# Substitutions in a nanobody against a Bacillus PPC domain

The starting design is a 118-residue nanobody (VHH) modelled against a PPC domain-containing protein from the Bacillus cereus group. Nothing here is measured: all structures and effects on binding are computed predictions.

Target sequence: MRGSLLGDDSLDVYKFTVAEPRNLHIAVQNENKIGMTWVLHHESDLQQYVAYGKEQGDSIIESYQAKPGTYYLYVYKYTNQNGTYQLSIN

Starting design: QWQLVESGGGLVQAGGSLRLSCTASGFTISNAFFGWYRQTAGNEREWVAFIDNDGRTDYADSVKGRFTISRDNAKNTVYLQMNSLKPEDTAVYYCAAIRTTADLGFHWGQGTPVTVSS

Folding the sequences together gives this model.
Amino acid sequence: MRGSLLGDDSLDVYKFTVAEPRNLHIAVQNENKIGMTWVLHHESDLQQYVAYGKEQGDSIIESYQAKPGTYYLYVYKYTNQNGTYQLSIN
Amino acid sequence: QWQLVESGGGLVQAGGSLRLSCTASGFTISNAFFGWYRQTAGNEREWVAFIDNDGRTDYADSVKGRFTISRDNAKNTVYLQMNSLKPEDTAVYYCAAIRTTADLGFHWGQGTPVTVSS
């Protein structure tokens, strides 16, 4: 899945559901080397992330043992730079 | 209620140093990422520095090597150490808590003005 963070659009939000406990592998490929990252929230607490991406080269990656429920993945830039990214949730 | 209060701004000669502080109340900074931004009149806020929850930092090219962002979770405070200041660094400096809540916006302080004279 490909996204973009352009101009004043500093945040993309992705919603998905986990039906059974599983390990999630979340990767964001930073295609333009901009200042960006991601955080993951479970529906039970939108004030506290359950995971966030760790930088490995141009990739921002983390694995998370997910309990069932609805998740919100927030991909954002913290800089004024514009860019595109590739997202995978496996 | 959540608040971020910046302090430490002022007037300084070129080549001088300032340390800005950003103290949070109403929430604990240990679960938030932070940035420093600056703004001159008529322009959009410009990103300056970023720090995540593991202490990883990132900086705008214009301040690399001169500015250092840091956090002290015990004091609920984020800092910006600004060295070798230039007149071009003159701006209102804003601290922002980045991301972490349902409203998903940046939570901004009110700003602290910095003037660097030649």

Residues are numbered sequentially along each chain, not by an antibody scheme. The binder covers a tyrosine-rich surface of strands and loops. Its CDR1 sets Phe33 against the strands, CDR2 reaches target Tyr49, Tyr52, Lys54, Glu55 and Tyr78, and CDR3 lies near target His41, Leu46, Tyr74 and Tyr76. Framework residues Tyr37, Arg45 and Trp47 hold the target loop from Tyr78 to Asn80.

Each step modifies the working design, the best so far, and substitutions carry forward only when predicted binding improves.

Step 1. Phe33Ser replaces a ring lying against target Thr37, Val39, Tyr52 and Tyr76, and Ile98Glu alters another contact with Tyr76. The pair greatly weakens predicted binding. The variant cannot be placed reliably, but polar or charged groups probably suit this largely nonpolar patch poorly.

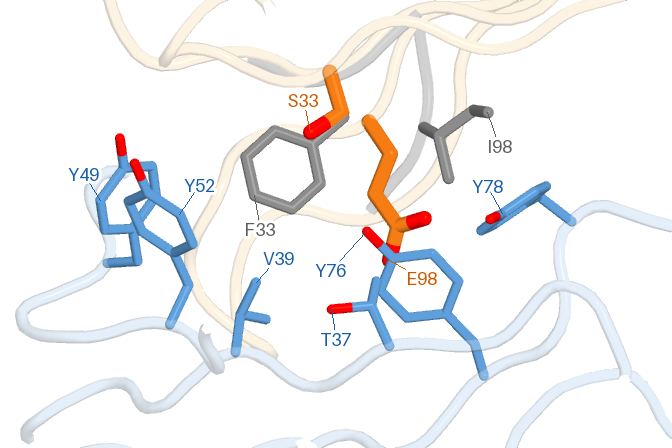
Phe33Ser and Ile98Glu are laid onto the earlier pose near target Val39, Tyr52 and Tyr76, with old side chains gray, new ones orange and target residues blue. Here and below, any dashes link polar atoms that lie close in one sampled model; the description keeps to bonds found in a majority of the models.

Step 2. Arg99Leu changes a residue that rests on target Val39 and Tyr76 and hydrogen-bonds to His41. The variant is predicted to bind about as well as the working design, which is retained. Leu99 makes no lasting contact, suggesting that the arginine's contacts contribute little overall.

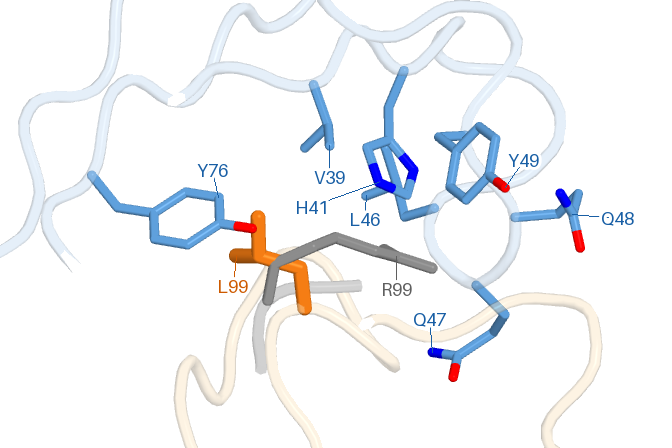
Arg99Leu is shown with target Val39, His41 and Tyr76.

Step 3. Asp54Ile removes a carboxylate that hydrogen-bonds to target Tyr52 and pairs with Lys54. According to the prediction, the binder becomes much worse at holding the target. Ile54 leans on Tyr52 without either polar bond, and binder Arg56 loses its salt bridge to target Glu55. The cost may reflect a wider disturbance of CDR2.

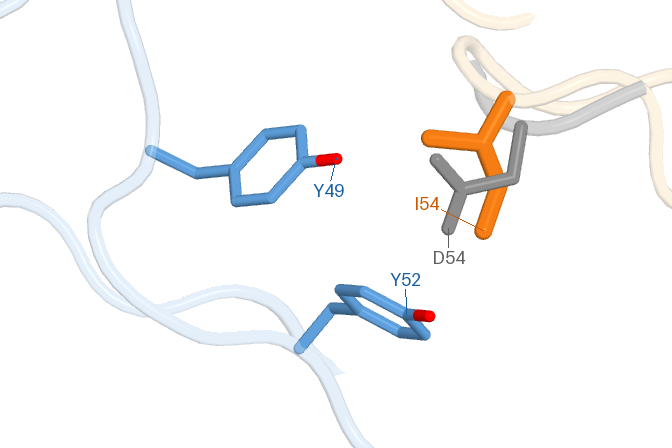
Asp54Ile is shown near target Tyr49 and Tyr52, with the old binder laid onto the new pose.

Step 4. Asn31Trp and Phe50Ile replace, respectively, a hydrogen-bond partner of target Gln48 and a ring against Tyr78. Predicted affinity decreases sharply. Trp31 only grazes target Tyr49, and although Ile50 still meets Tyr78, binder Trp47 and Asp58 lose hydrogen bonds to that target loop. Either substitution could be responsible.

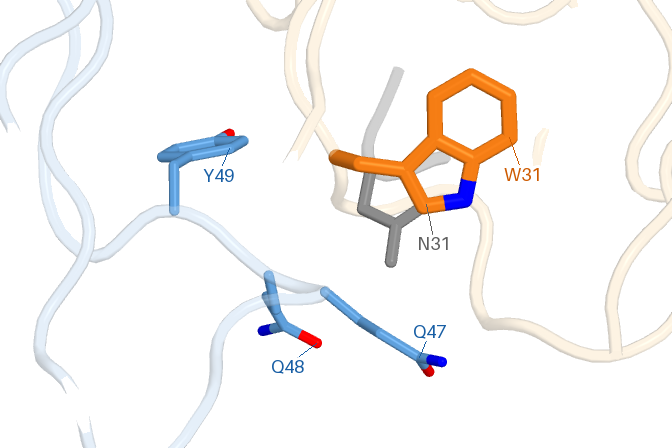
Asn31Trp is shown with target Gln47, Gln48 and Tyr49.

Step 5. Phe50Thr and Arg99Ala shorten the residues facing target Tyr78 and the Val39, His41 and Tyr76 patch. The modelled variant binds far less favorably than the working design. No dependable pose emerges. Since position 99 tolerates leucine, losing Phe50 is the likelier cause, though it is not isolated.

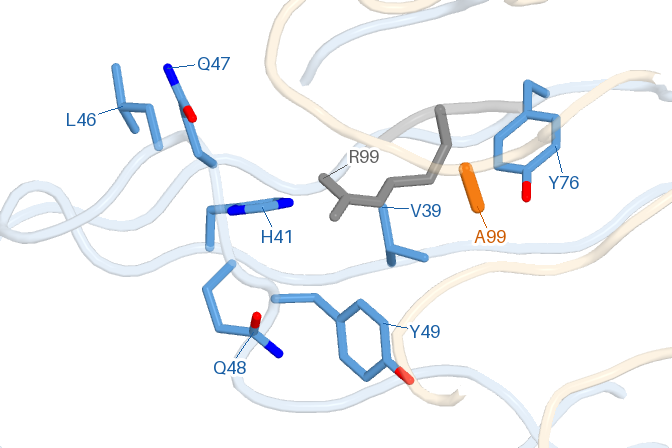
Arg99Ala is shown with target Val39, His41 and Tyr76.

Step 6. Phe33Ile and Arg99Asn change two residues that both touch target Val39 and Tyr76. Together they push predicted binding steeply downward. The pose is again uncertain. Isoleucine may be unable to cover the surface that the flat ring spans, although Asn99 could also contribute.

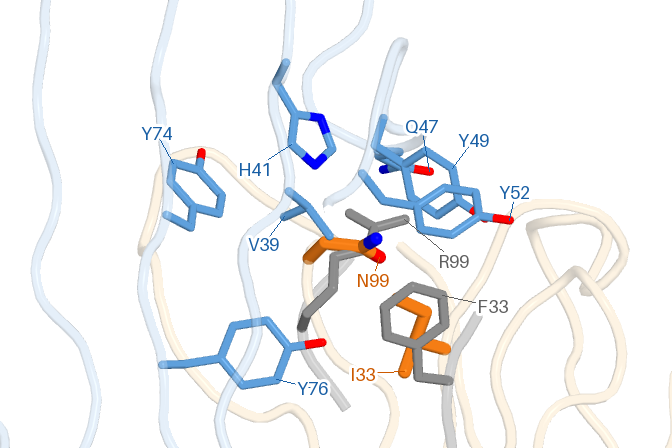
Phe33Ile and Arg99Asn are shown with target Val39, His41, Tyr52 and Tyr76.

Step 7. Ala32Arg lengthens a CDR1 residue with no stable target contact. It strengthens predicted binding and enters the working design. Arg32 has no stable contact in this model either, but its neighbors Asn31 and Phe33 now reach target Tyr49, so the benefit may be indirect.

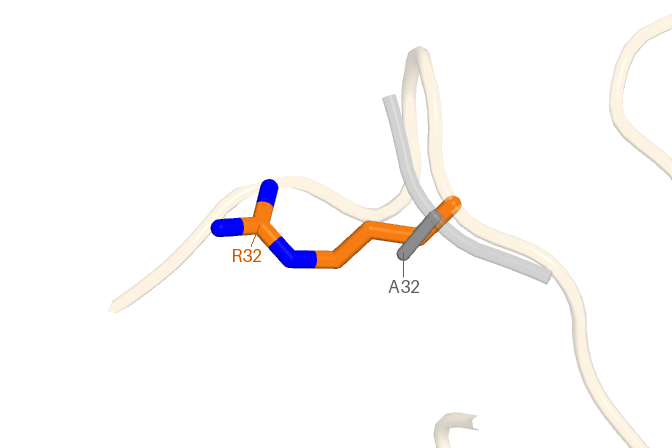
Ala32Arg is shown with no target residue close enough to draw.

Step 8. Leu104Pro changes a CDR3 residue that, in the new working design, has no persistent target contact. The variant is predicted to be the weaker binder. Pro104 brushes target Leu11, and binder Asn53 gains packing against Tyr49. These contacts do not explain the loss, but proline may constrain the loop unfavorably.

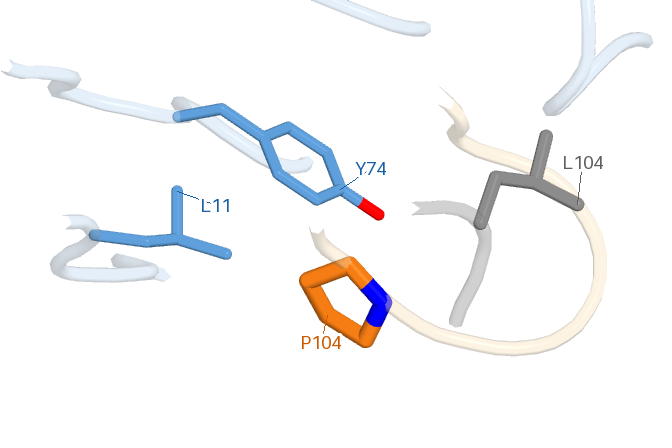
Leu104Pro is shown near target Leu11 and Tyr74, with the old binder laid onto the new pose.

Step 9. Asp52Phe replaces a residue in marginal contact with target Tyr52. According to the prediction, it makes the binder worse at holding the target. The ring settles against target Thr37 and Tyr78, while binder Asp54 loses its salt bridge to Lys54. CDR2, as it stands, may accommodate the ring only at a cost.

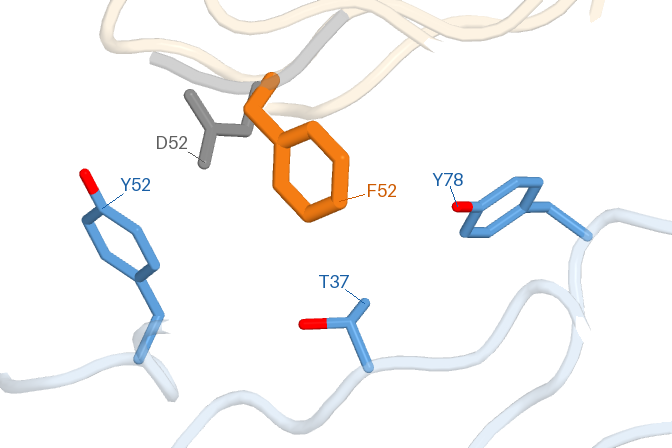
Asp52Phe is shown with target Thr37, Tyr52 and Tyr78.

Step 10. Thr101Ala trims a residue that lightly touches target His41, Leu46 and Tyr74. Computed affinity decreases. Ala101 nevertheless fits against all three and hydrogen-bonds to them through its backbone, so the contacts leave this result unexplained.

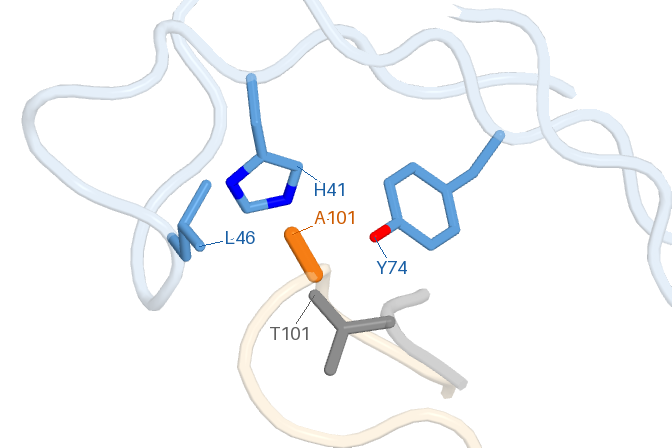
Thr101Ala is shown with target His41, Leu46 and Tyr74.

Step 11. Phe50Arg replaces the ring against target Tyr78, and Ala102Ile enlarges a residue that skims Tyr74. In the modelled complex, the variant binds much less favorably than the working design. Ile102 meets target Leu46 and Tyr74. Arg50 contacts Tyr78 and pairs with target Glu55, which binder Arg56 releases. The two arginines may compete for one carboxylate, though an effect of Ile102 cannot be excluded.

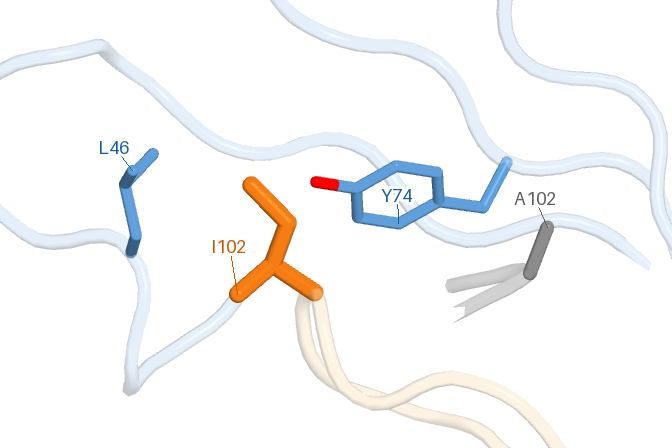
Ala102Ile is shown near target Leu46 and Tyr74, with the old binder laid onto the new pose.

Step 12. Asn53Tyr changes a residue that hydrogen-bonds to target Tyr49 and touches Tyr52, while Arg99Gly removes a side chain now without a regular partner. The pair drives predicted binding far downward. Tyr53 contacts both tyrosines without the hydrogen bond, and the Gly99 backbone bonds to target Tyr76. Binder Phe33 loses Tyr49, and Asp54 its salt bridge. Bulk at 53 or flexibility at 99 could be the cause.

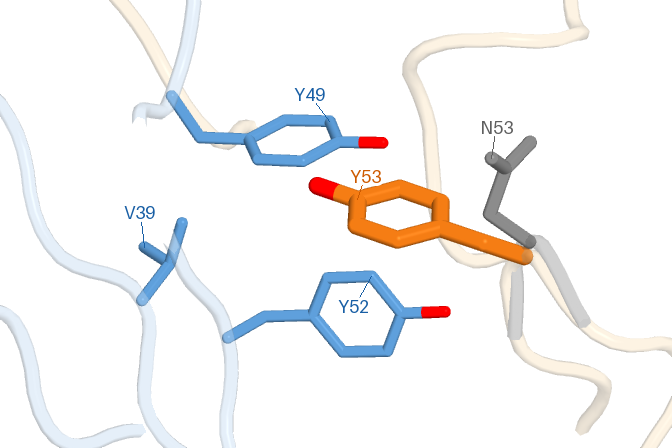
Asn53Tyr is shown with target Val39, Tyr49 and Tyr52.

Step 13. Asp52Phe and Asn53Pro change two residues beside target Tyr52, the second also hydrogen-bonded to Tyr49. The pair strengthens predicted binding and is carried forward. Phe52 lies against target Thr37 and Tyr78, Pro53 against Tyr49 and Tyr52, and binder Phe106 now reaches Tyr78, although the Asp54 salt bridge is lost. Because Asp52Phe alone is unfavorable, proline makes the difference here, perhaps by shaping the loop to suit the ring.

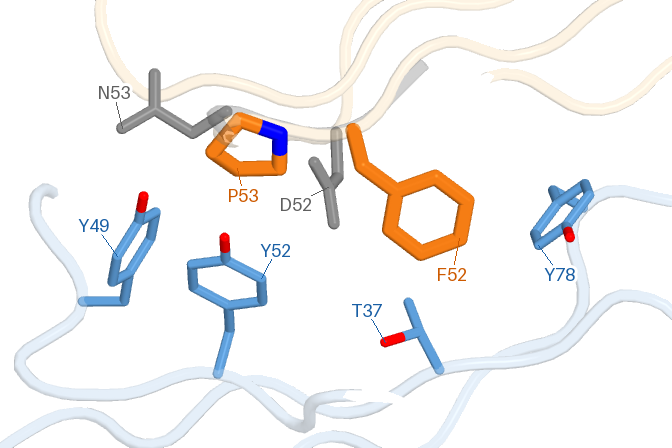
Asp52Phe and Asn53Pro are shown with target Thr37, Tyr49, Tyr52 and Tyr78.

Step 14. Ile98Met alters a contact with target Tyr76, and Thr100Ala trims a residue that touches Val39 and hydrogen-bonds to His41 and Tyr74. The variant is predicted to be the stronger binder and becomes the working design. Met98 spans target Thr37 and Tyr76, while Ala100 sits against His41 and Tyr74 with a backbone hydrogen bond to Tyr76. The backbone of binder Leu104 also bonds to target Ser10. CDR3 may seat better, but neither substitution can be credited alone.

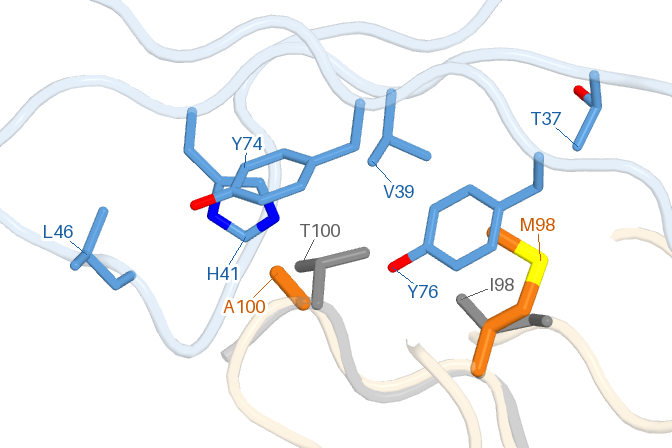
Ile98Met and Thr100Ala are shown with target Thr37, His41, Tyr74 and Tyr76.

Step 15. Phe50Val shrinks a partner of target Tyr78, and Gly105Phe adds a ring where the binder just reaches Leu11 and Tyr76. The variant is expected to be much worse at holding the target. Val50 still touches Tyr78, but binder Asp58 loses its packing there, and Phe105 finds no consistent partner. Looser packing around Tyr78 or crowding in CDR3 may be responsible.

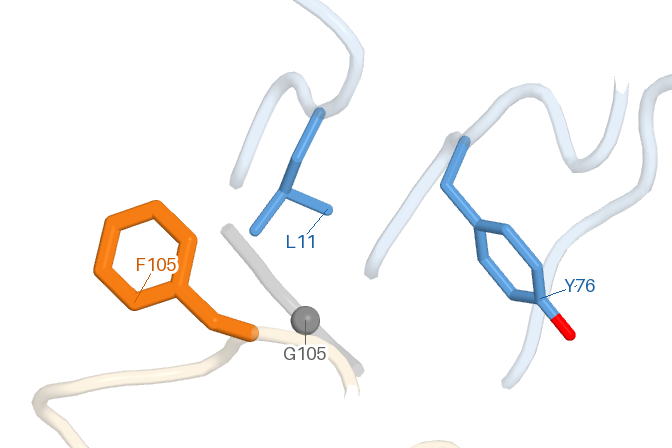
Gly105Phe is shown with target Leu11 and Tyr76.

Step 16. Arg56Trp replaces the salt-bridge partner of target Glu55, and Thr101Ser shortens a residue resting on Leu46. Predicted affinity decreases. Trp56 touches Glu55 without complementing its charge, and Ser101 leaves Leu46 for faint contact with target Tyr74 and Tyr76. Either loss could account for the decline.

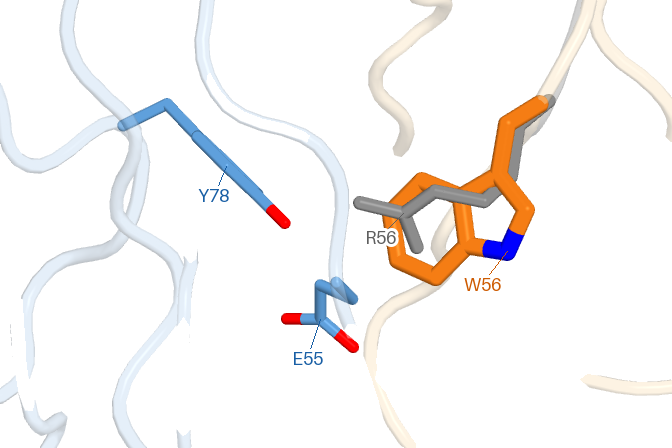
Arg56Trp is shown with target Glu55 and Tyr78.

Step 17. Pro53Val changes the residue against target Tyr49 and Tyr52, and Arg56Ser the one paired with Glu55. The modelled variant binds far less favorably than the working design. Val53 keeps only Tyr49, and Ser56 has no lasting contact. A less constrained loop and the missing charge pair may both matter.

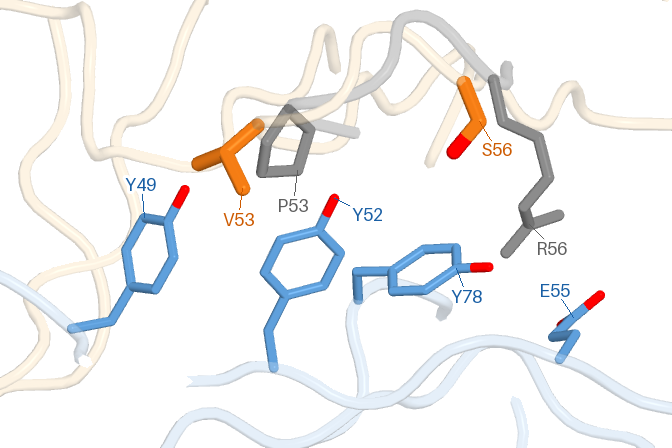
Pro53Val and Arg56Ser are shown with target Tyr49, Tyr52 and Glu55.

Step 18. Asn31Gly changes a residue whose backbone bonds to target Tyr49, and Phe52Val removes a ring against Tyr78. The pair pushes predicted binding sharply downward. Gly31 keeps the bond, but Val52 falls out of contact and binder Leu104 loses its bond to target Ser10. Lost aromatic packing is a plausible cause, although glycine may also loosen CDR1.

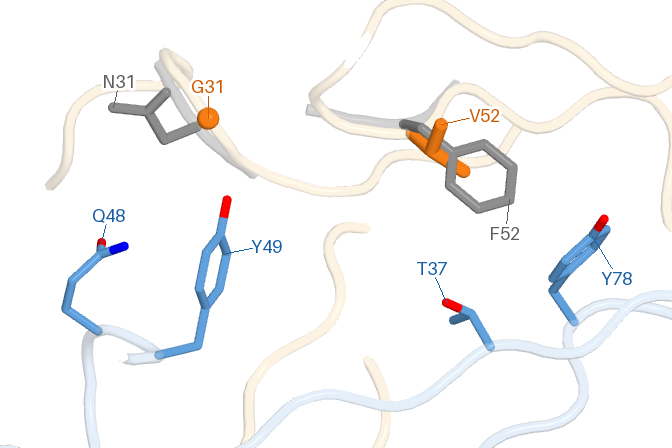
Asn31Gly and Phe52Val are shown with target Thr37, Gln48, Tyr49 and Tyr78.

The best design overall is the step 14 variant, carrying Ala32Arg, Asp52Phe, Asn53Pro, Ile98Met and Thr100Ala. It is predicted to bind far better than the start, with a confidently modelled interface.

Final design: QWQLVESGGGLVQAGGSLRLSCTASGFTISNRFFGWYRQTAGNEREWVAFIFPDGRTDYADSVKGRFTISRDNAKNTVYLQMNSLKPEDTAVYYCAAMRATADLGFHWGQGTPVTVSS

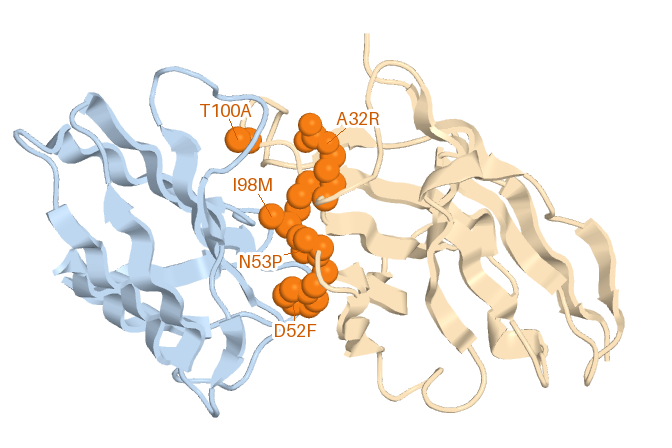
The final complex is shown with the target pale blue, the binder pale orange and side chains that differ from the start as orange spheres.

The predictions favor aromatic and nonpolar side chains against this target's tyrosines. Binder Phe33 covers target Thr37, Val39, Tyr49 and Tyr52, while binder Trp47, Phe50, Phe52 and Phe106 surround target Tyr78, supported by hydrogen bonds from binder Tyr37 and Asp58. Phe52 is favored when Pro53 accompanies it. In CDR3, flexible Met98 with small Ala100 suits the strands around target Tyr76, and threonine is preferred at 101. Among charged binder residues, the predictions favor Arg56 opposite target Glu55, Arg32, which bonds to the backbone of target Gln47 in the final model, and aspartate over isoleucine at 54.

The predictions argue against proline at 104 and against giving up the rings at 33, 50 and 52 or the charge at 56, although the evidence for those four losses comes from paired substitutions. They also caution against choosing a side chain for its added contacts alone, since these can accompany weaker predicted binding.